# Tuning a nanobody against an ArsR/SmtB transcription factor

The target is an ArsR/SmtB family transcription factor from Actinomycetes, or possibly one domain of it.

Target sequence: MRRKHEHPDLADVQLTDVTAALSDPIRVGLMRVLADGVERGWSALQVPVGKSTQSHHLAVLRAAGLIRTREEGTRCYVVTRSAEVERRFPALLRSVLAAAGRDDVGADVWIKETAPRAG

The binder is a 115-residue nanobody, numbered sequentially rather than by an antibody scheme.

Starting sequence: QVQLVESGGGLVQAGGSLRLSCAASGFTISRVLMYWYRQAPGKEREWVAAIYPRGSSKEYADSVKGRFTISRDNAKNTVYLQMNSLKPEDTAVYYCYVFINREYWGQGTQVTVSA

The site spans a loop around target D36 and G37, the stretch from T80 to R87, and a helical surface bearing R94, L97 and A98. The nanobody meets it with all three CDR loops and part of its framework.

Structures and binding changes here are all computed, reflecting how a model rates each variant's interface rather than any measurement. Each trial mutates the current lead, initially the starting design.

## Trial 1: P53->H

What does histidine do in place of this CDR2 proline?

Result: The variant is predicted to bind worse. P53 rests against target G37 and V38. Histidine trades that fit for a hydrogen bond to the G37 backbone, and neighbouring binder Y52 loses touch with G37. The new bond apparently does not pay for the bulkier ring.

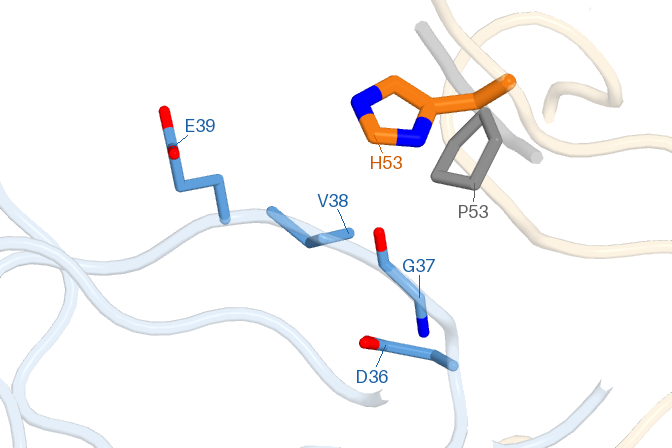
P53->H beside target D36 to E39, with the old side chain gray, the new one orange and target residues blue. The close-ups each come from a single predicted structure, whose polar contacts are dashed; a bond that most other predictions lack is treated as absent in the text.

## Trial 2: P53->A

How does alanine fare at the same position?

Result: The modelled interface improves, and this becomes the current lead. Alanine only grazes target G37. Binder L33 and Y52 lose contact with G37, and Y52 gives up its bond to the T80 backbone, while binder F99 gains contact with target R32. A small residue may let the nanobody settle differently.

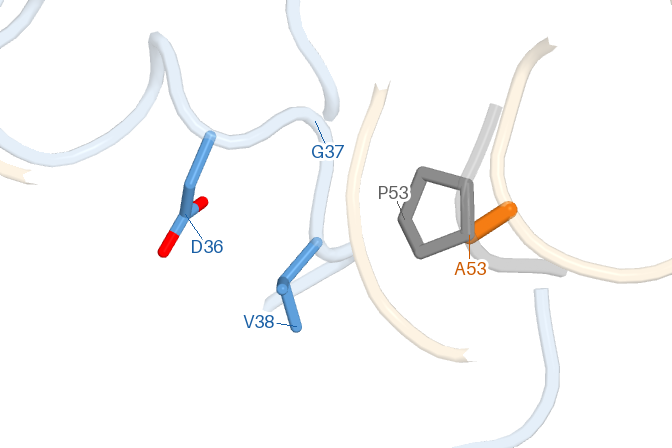
P53->A with target D36, G37 and V38.

## Trial 3: R31->K

Does it matter which positive residue sits here in CDR1?

Result: The swap is predicted to be harmless, with no clear gain, so R31 stays. Arginine only brushes target D36, G37, V38 and R117, and lysine skims D36 and V38. Neither makes a firm interaction.

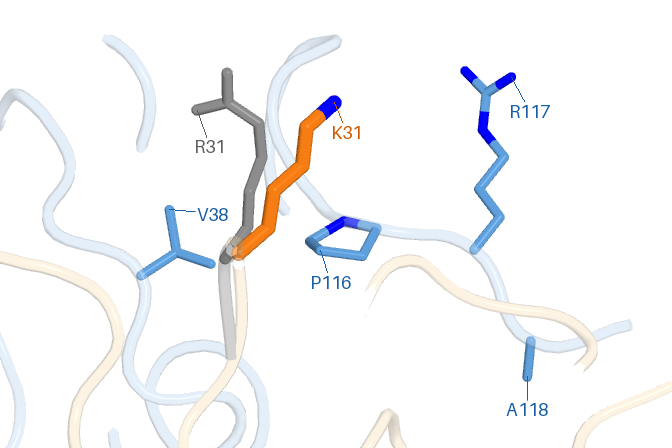
R31->K with target V38, P116, R117 and A118.

## Trial 4: G55->D

What happens when a CDR2 glycine becomes an acid?

Result: Predicted affinity rises, and D55 joins A53 in the current lead. Neither residue holds a steady contact with the target. However, binder Y52 gains hydrogen bonds to the backbone of target R81 and E84, and binder R54 now lies against target E39. The effect looks indirect, perhaps because replacing flexible glycine favors a useful loop shape.

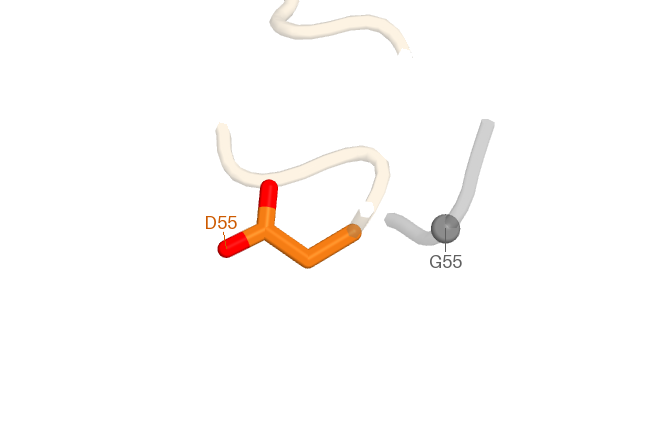
G55->D, with no target residue close enough to be drawn.

## Trial 5: Y52->F

What if this CDR2 tyrosine loses its hydroxyl?

Result: The variant is predicted to bind far worse. Y52 lies against target R81 and A83 and hydrogen-bonds to the backbone of R81, A83 and E84. Phenylalanine keeps only the A83 contact. Binder L33 reaches target G37 and binder Y35 bonds to S82, but these gains do not compensate. The hydroxyl appears to anchor CDR2.

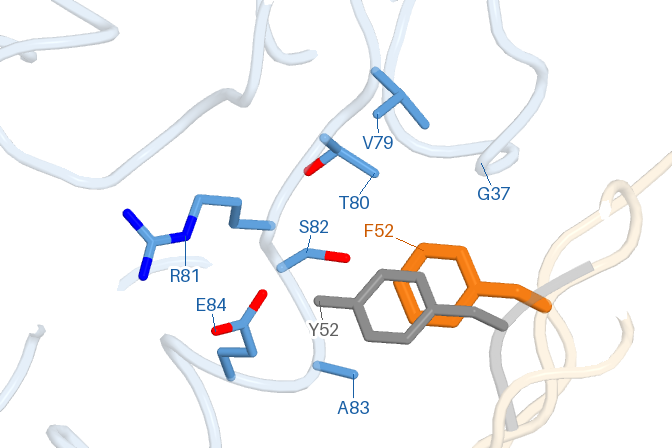
Y52->F with target G37 and V79 to E84.

## Trial 6: L33->Y

How does an aromatic ring do at this CDR1 position?

Result: The modelled interface deteriorates sharply. L33 makes a main-chain hydrogen bond with target D36, whereas the tyrosine variant has no reliable modelled placement. Tyrosine could in principle make the same bond, so that contact does not explain the loss.

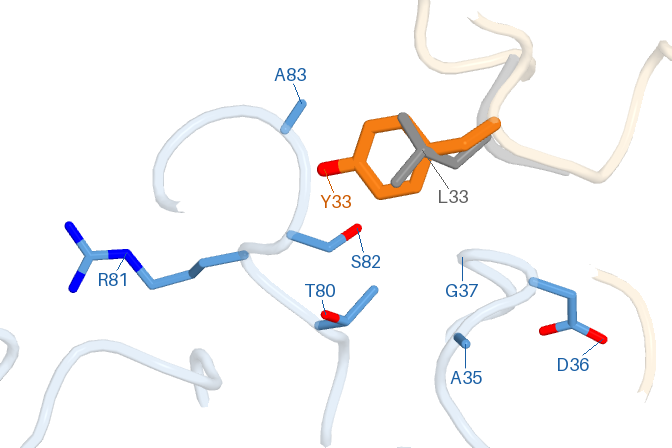
L33->Y with target A35 to G37 and T80 to A83.

## Trial 7: R54->V

What comes of exchanging a CDR2 arginine for valine?

Result: The variant outperforms in silico, and V54 is carried forward with A53 and D55. Arginine forms a salt bridge with target E39 but also sits near the positive target R70. Valine still touches E39, with neither charge interaction. Relief from repulsion may outweigh the lost salt bridge.

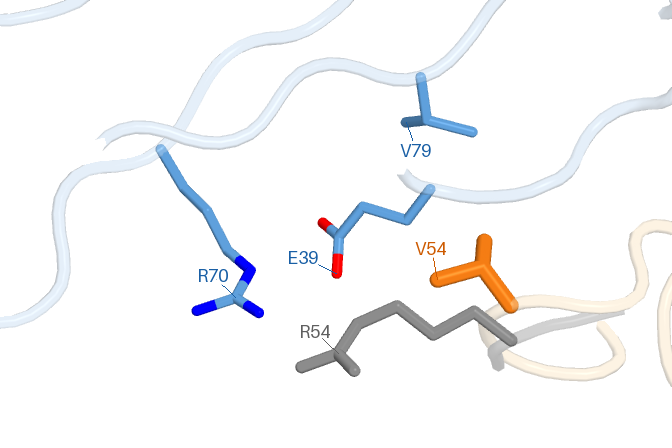
R54->V with target E39, R70 and V79.

## Trial 8: Y35->K

What does lysine do at the end of CDR1?

Result: Predicted affinity falls steeply. Y35 leans on target A83, and with lysine the model finds no convincing binding arrangement. A charge may be costly to bury beside that small nonpolar side chain.

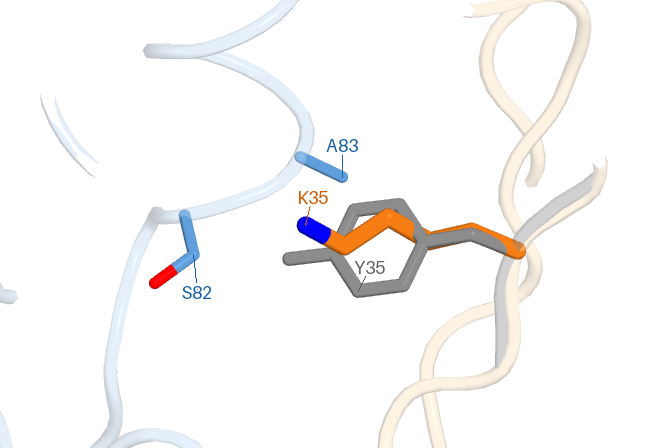
Y35->K laid onto the earlier design's pose, with target S82 and A83.

## Trial 9: Y52->R

How does arginine compare with tyrosine at position 52?

Result: The mutation is predicted to be very harmful. Arginine forms a salt bridge with target E84 but loses tyrosine's backbone hydrogen bonds and its close fit against R81, A83 and E84. As with phenylalanine, binder E59 loses contact with E84 and binder Y35 bonds to S82. Charge pairing seems a poor substitute for a precisely placed hydroxyl.

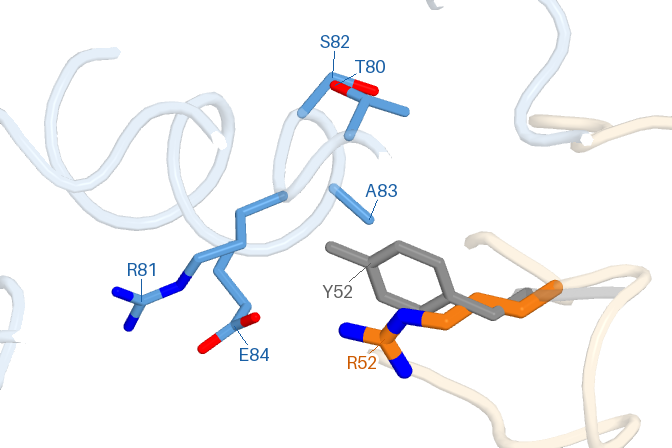
Y52->R with target T80 to E84.

## Trial 10: F99->L

What if this CDR3 ring becomes a branched aliphatic chain?

Result: The variant underperforms in silico. F99 touches target R32, A35 and L97 and makes a main-chain hydrogen bond with D36. Leucine keeps everything except R32, suggesting that the ring's reach matters.

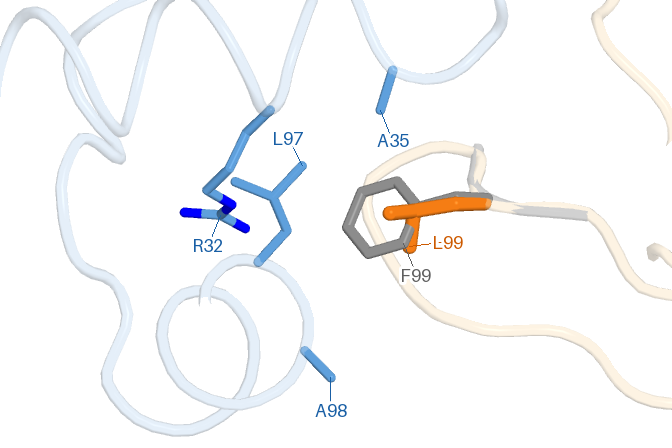
F99->L with target R32, A35, L97 and A98.

## Trial 11: Y35->F

Does removing the hydroxyl matter at position 35?

Result: Predicted affinity is about the same, and Y35 stays. Both rings rest against target A83. Unlike Y52, this tyrosine makes no hydrogen bond to the target in the current lead, which probably makes its hydroxyl dispensable.

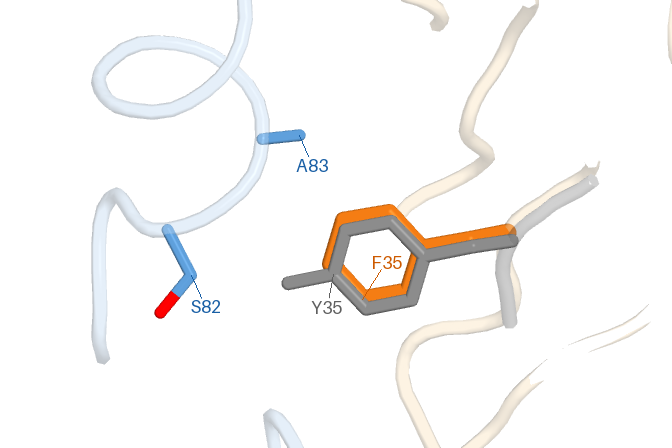
Y35->F with target S82 and A83.

## Trial 12: A50->F

What does a large side chain do at the start of CDR2?

Result: The variant is predicted to bind much worse. Alanine only grazes target A83, while phenylalanine presses against it. Binder Y35 gains a bond to S82, but binder Y52 loses its R81 contact and its bonds to the R81 and A83 backbone. The added bulk seems to dislodge that anchor.

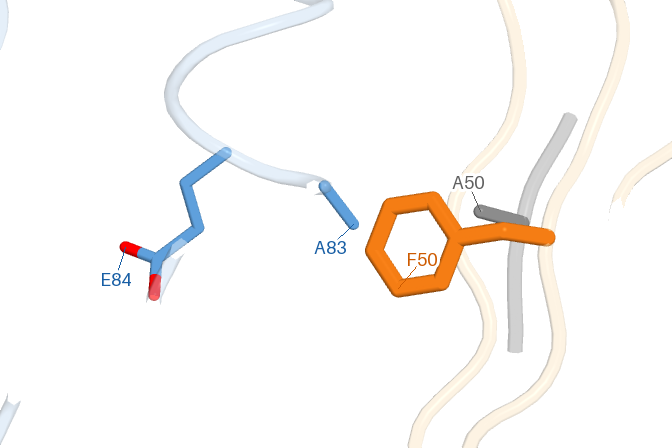
A50->F with target A83 and E84.

## Trial 13: R31->S

How does a short, neutral residue fare at position 31?

Result: The modelled interface is essentially unchanged, so the lead keeps arginine. Serine brushes the same target residues, D36, G37 and V38, suggesting that neither length nor positive charge contributes much.

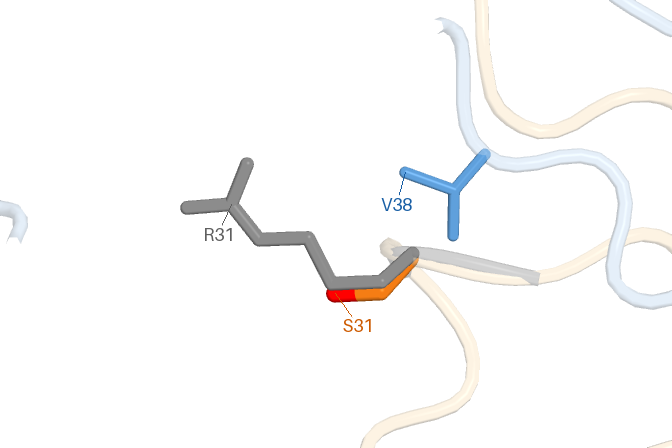
R31->S with target V38.

## Trial 14: Y97->I

What happens with isoleucine at the base of CDR3?

Result: Predicted affinity falls. Y97 lies against target R94, whereas isoleucine makes no lasting target contact. Binder W105 also loses R94, and a new bond from binder Y35 to S82 does not make up for it. Aromatic rings pair well with arginine's flat, charged tip, which may explain the preference.

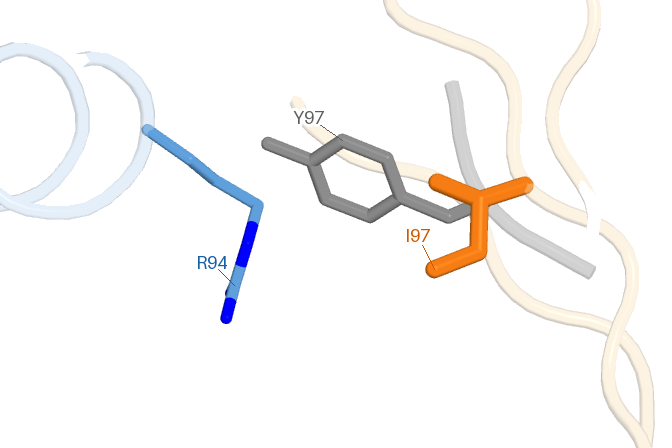
Y97->I with target R94.

## Trial 15: F99->Y

What does adding a hydroxyl do at position 99?

Result: The mutation is predicted to be harmless but no real help, and F99 stays. Tyrosine preserves phenylalanine's contacts, including target R32, and adds a hydrogen bond to the L97 backbone. Elsewhere, binder D62 loses a salt bridge with target R87, while binder K65 escapes that arginine's like charge. The retained ring seems to be what counts.

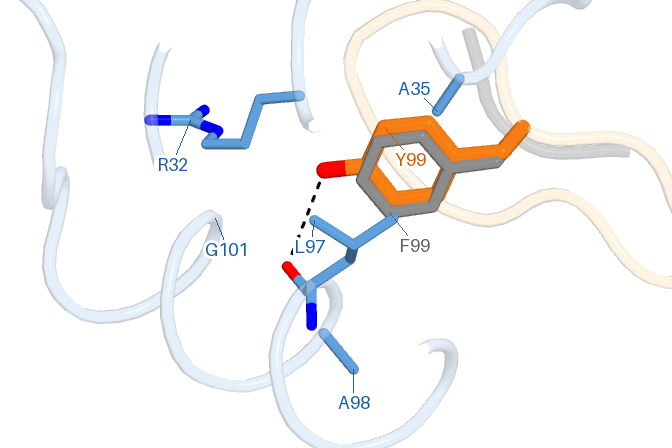
F99->Y with target R32, A35, L97, A98 and G101.

## Trial 16: L33->Q

How does a polar residue nearer leucine's size do at position 33?

Result: This variant underperforms badly in silico. Where leucine's backbone bonds to target D36, glutamine, like tyrosine, leaves the complex without a dependable pose. The contacts do not say why, though leucine's compact, nonpolar shape may support the loop.

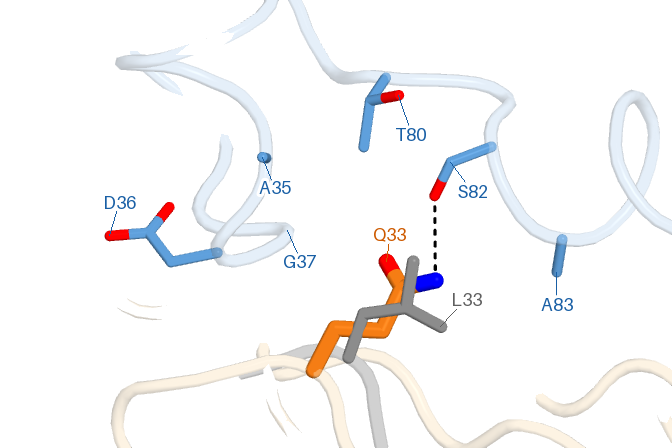
L33->Q with target A35 to G37, T80, S82 and A83.

## Trial 17: Y35->N

What if position 35 is small and polar?

Result: The variant is predicted to bind about as well, and the lead is unchanged. Asparagine gives up the contact with target A83, while binder E103 gains one with target R94. The ring therefore looks optional, and lysine's penalty more likely comes from its charge or long, flexible chain.

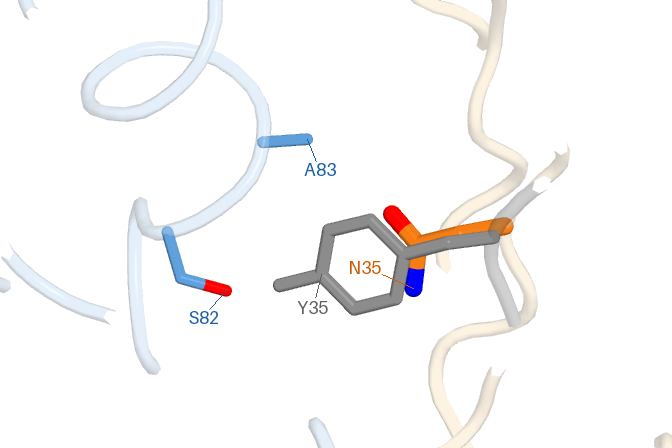
Y35->N with target S82 and A83.

## Trial 18: R31->D

What does reversing the charge at position 31 do?

Result: Predicted affinity holds steady, and R31 remains. Arginine skims target D36, G37 and V38, and aspartate skims D36 and V38. Even beside acidic D36, charge appears to matter little at this peripheral position.

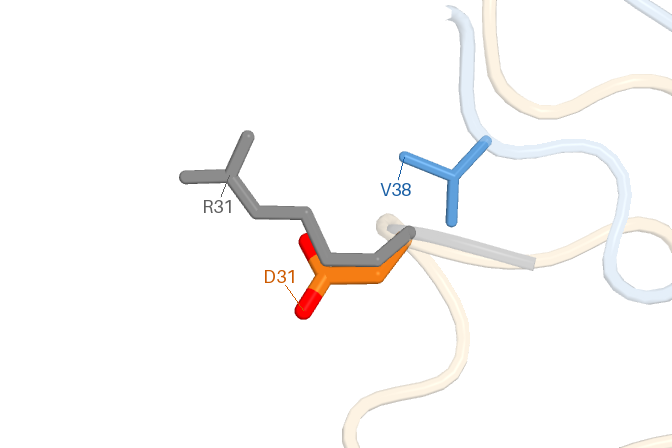
R31->D with target V38.

## The final design

The best design is the lead from trial 7, carrying P53->A, R54->V and G55->D, all in CDR2. It is predicted to bind far better than the start, with a confidently modelled interface.

Final sequence: QVQLVESGGGLVQAGGSLRLSCAASGFTISRVLMYWYRQAPGKEREWVAAIYAVDSSKEYADSVKGRFTISRDNAKNTVYLQMNSLKPEDTAVYYCYVFINREYWGQGTQVTVSA

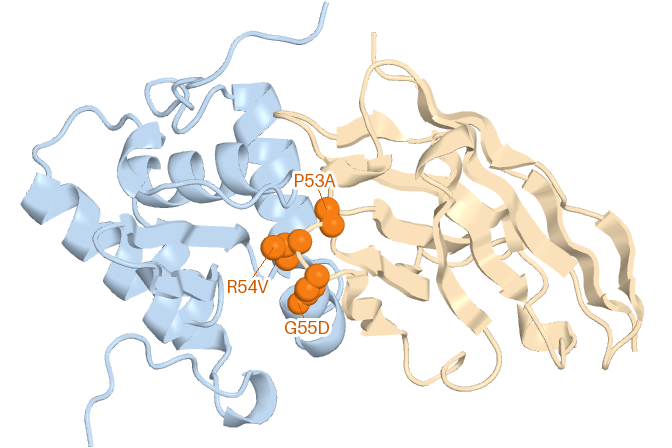
The final complex, with the target pale blue, the binder pale orange and side chains that differ from the start as orange spheres.

## What this target wants from a binder

The predictions favor tyrosine at binder position 52, hydrogen-bonded to the target backbone at R81, A83 and E84. Around it, they prefer small residues at 50 and 53, valine over arginine at 54, and aspartate over glycine at 55.

They also favor aromatic rings in CDR3: tyrosine at 97 against target R94, and phenylalanine or tyrosine at 99 against R32, A35 and L97. Leucine is preferred at 33, whose backbone pairs with target D36. Framework Y37, W47 and W105 meet target E86, R87 and R94, though none was mutated.

Position 31 tolerates positive, neutral and negative residues, and 35 accepts tyrosine, phenylalanine or asparagine. The predictions argue against lysine at 35, tyrosine or glutamine at 33, bulk at 50 or 53, removing the rings at 97 or 99, and trading Y52's hydrogen bonds for a salt bridge.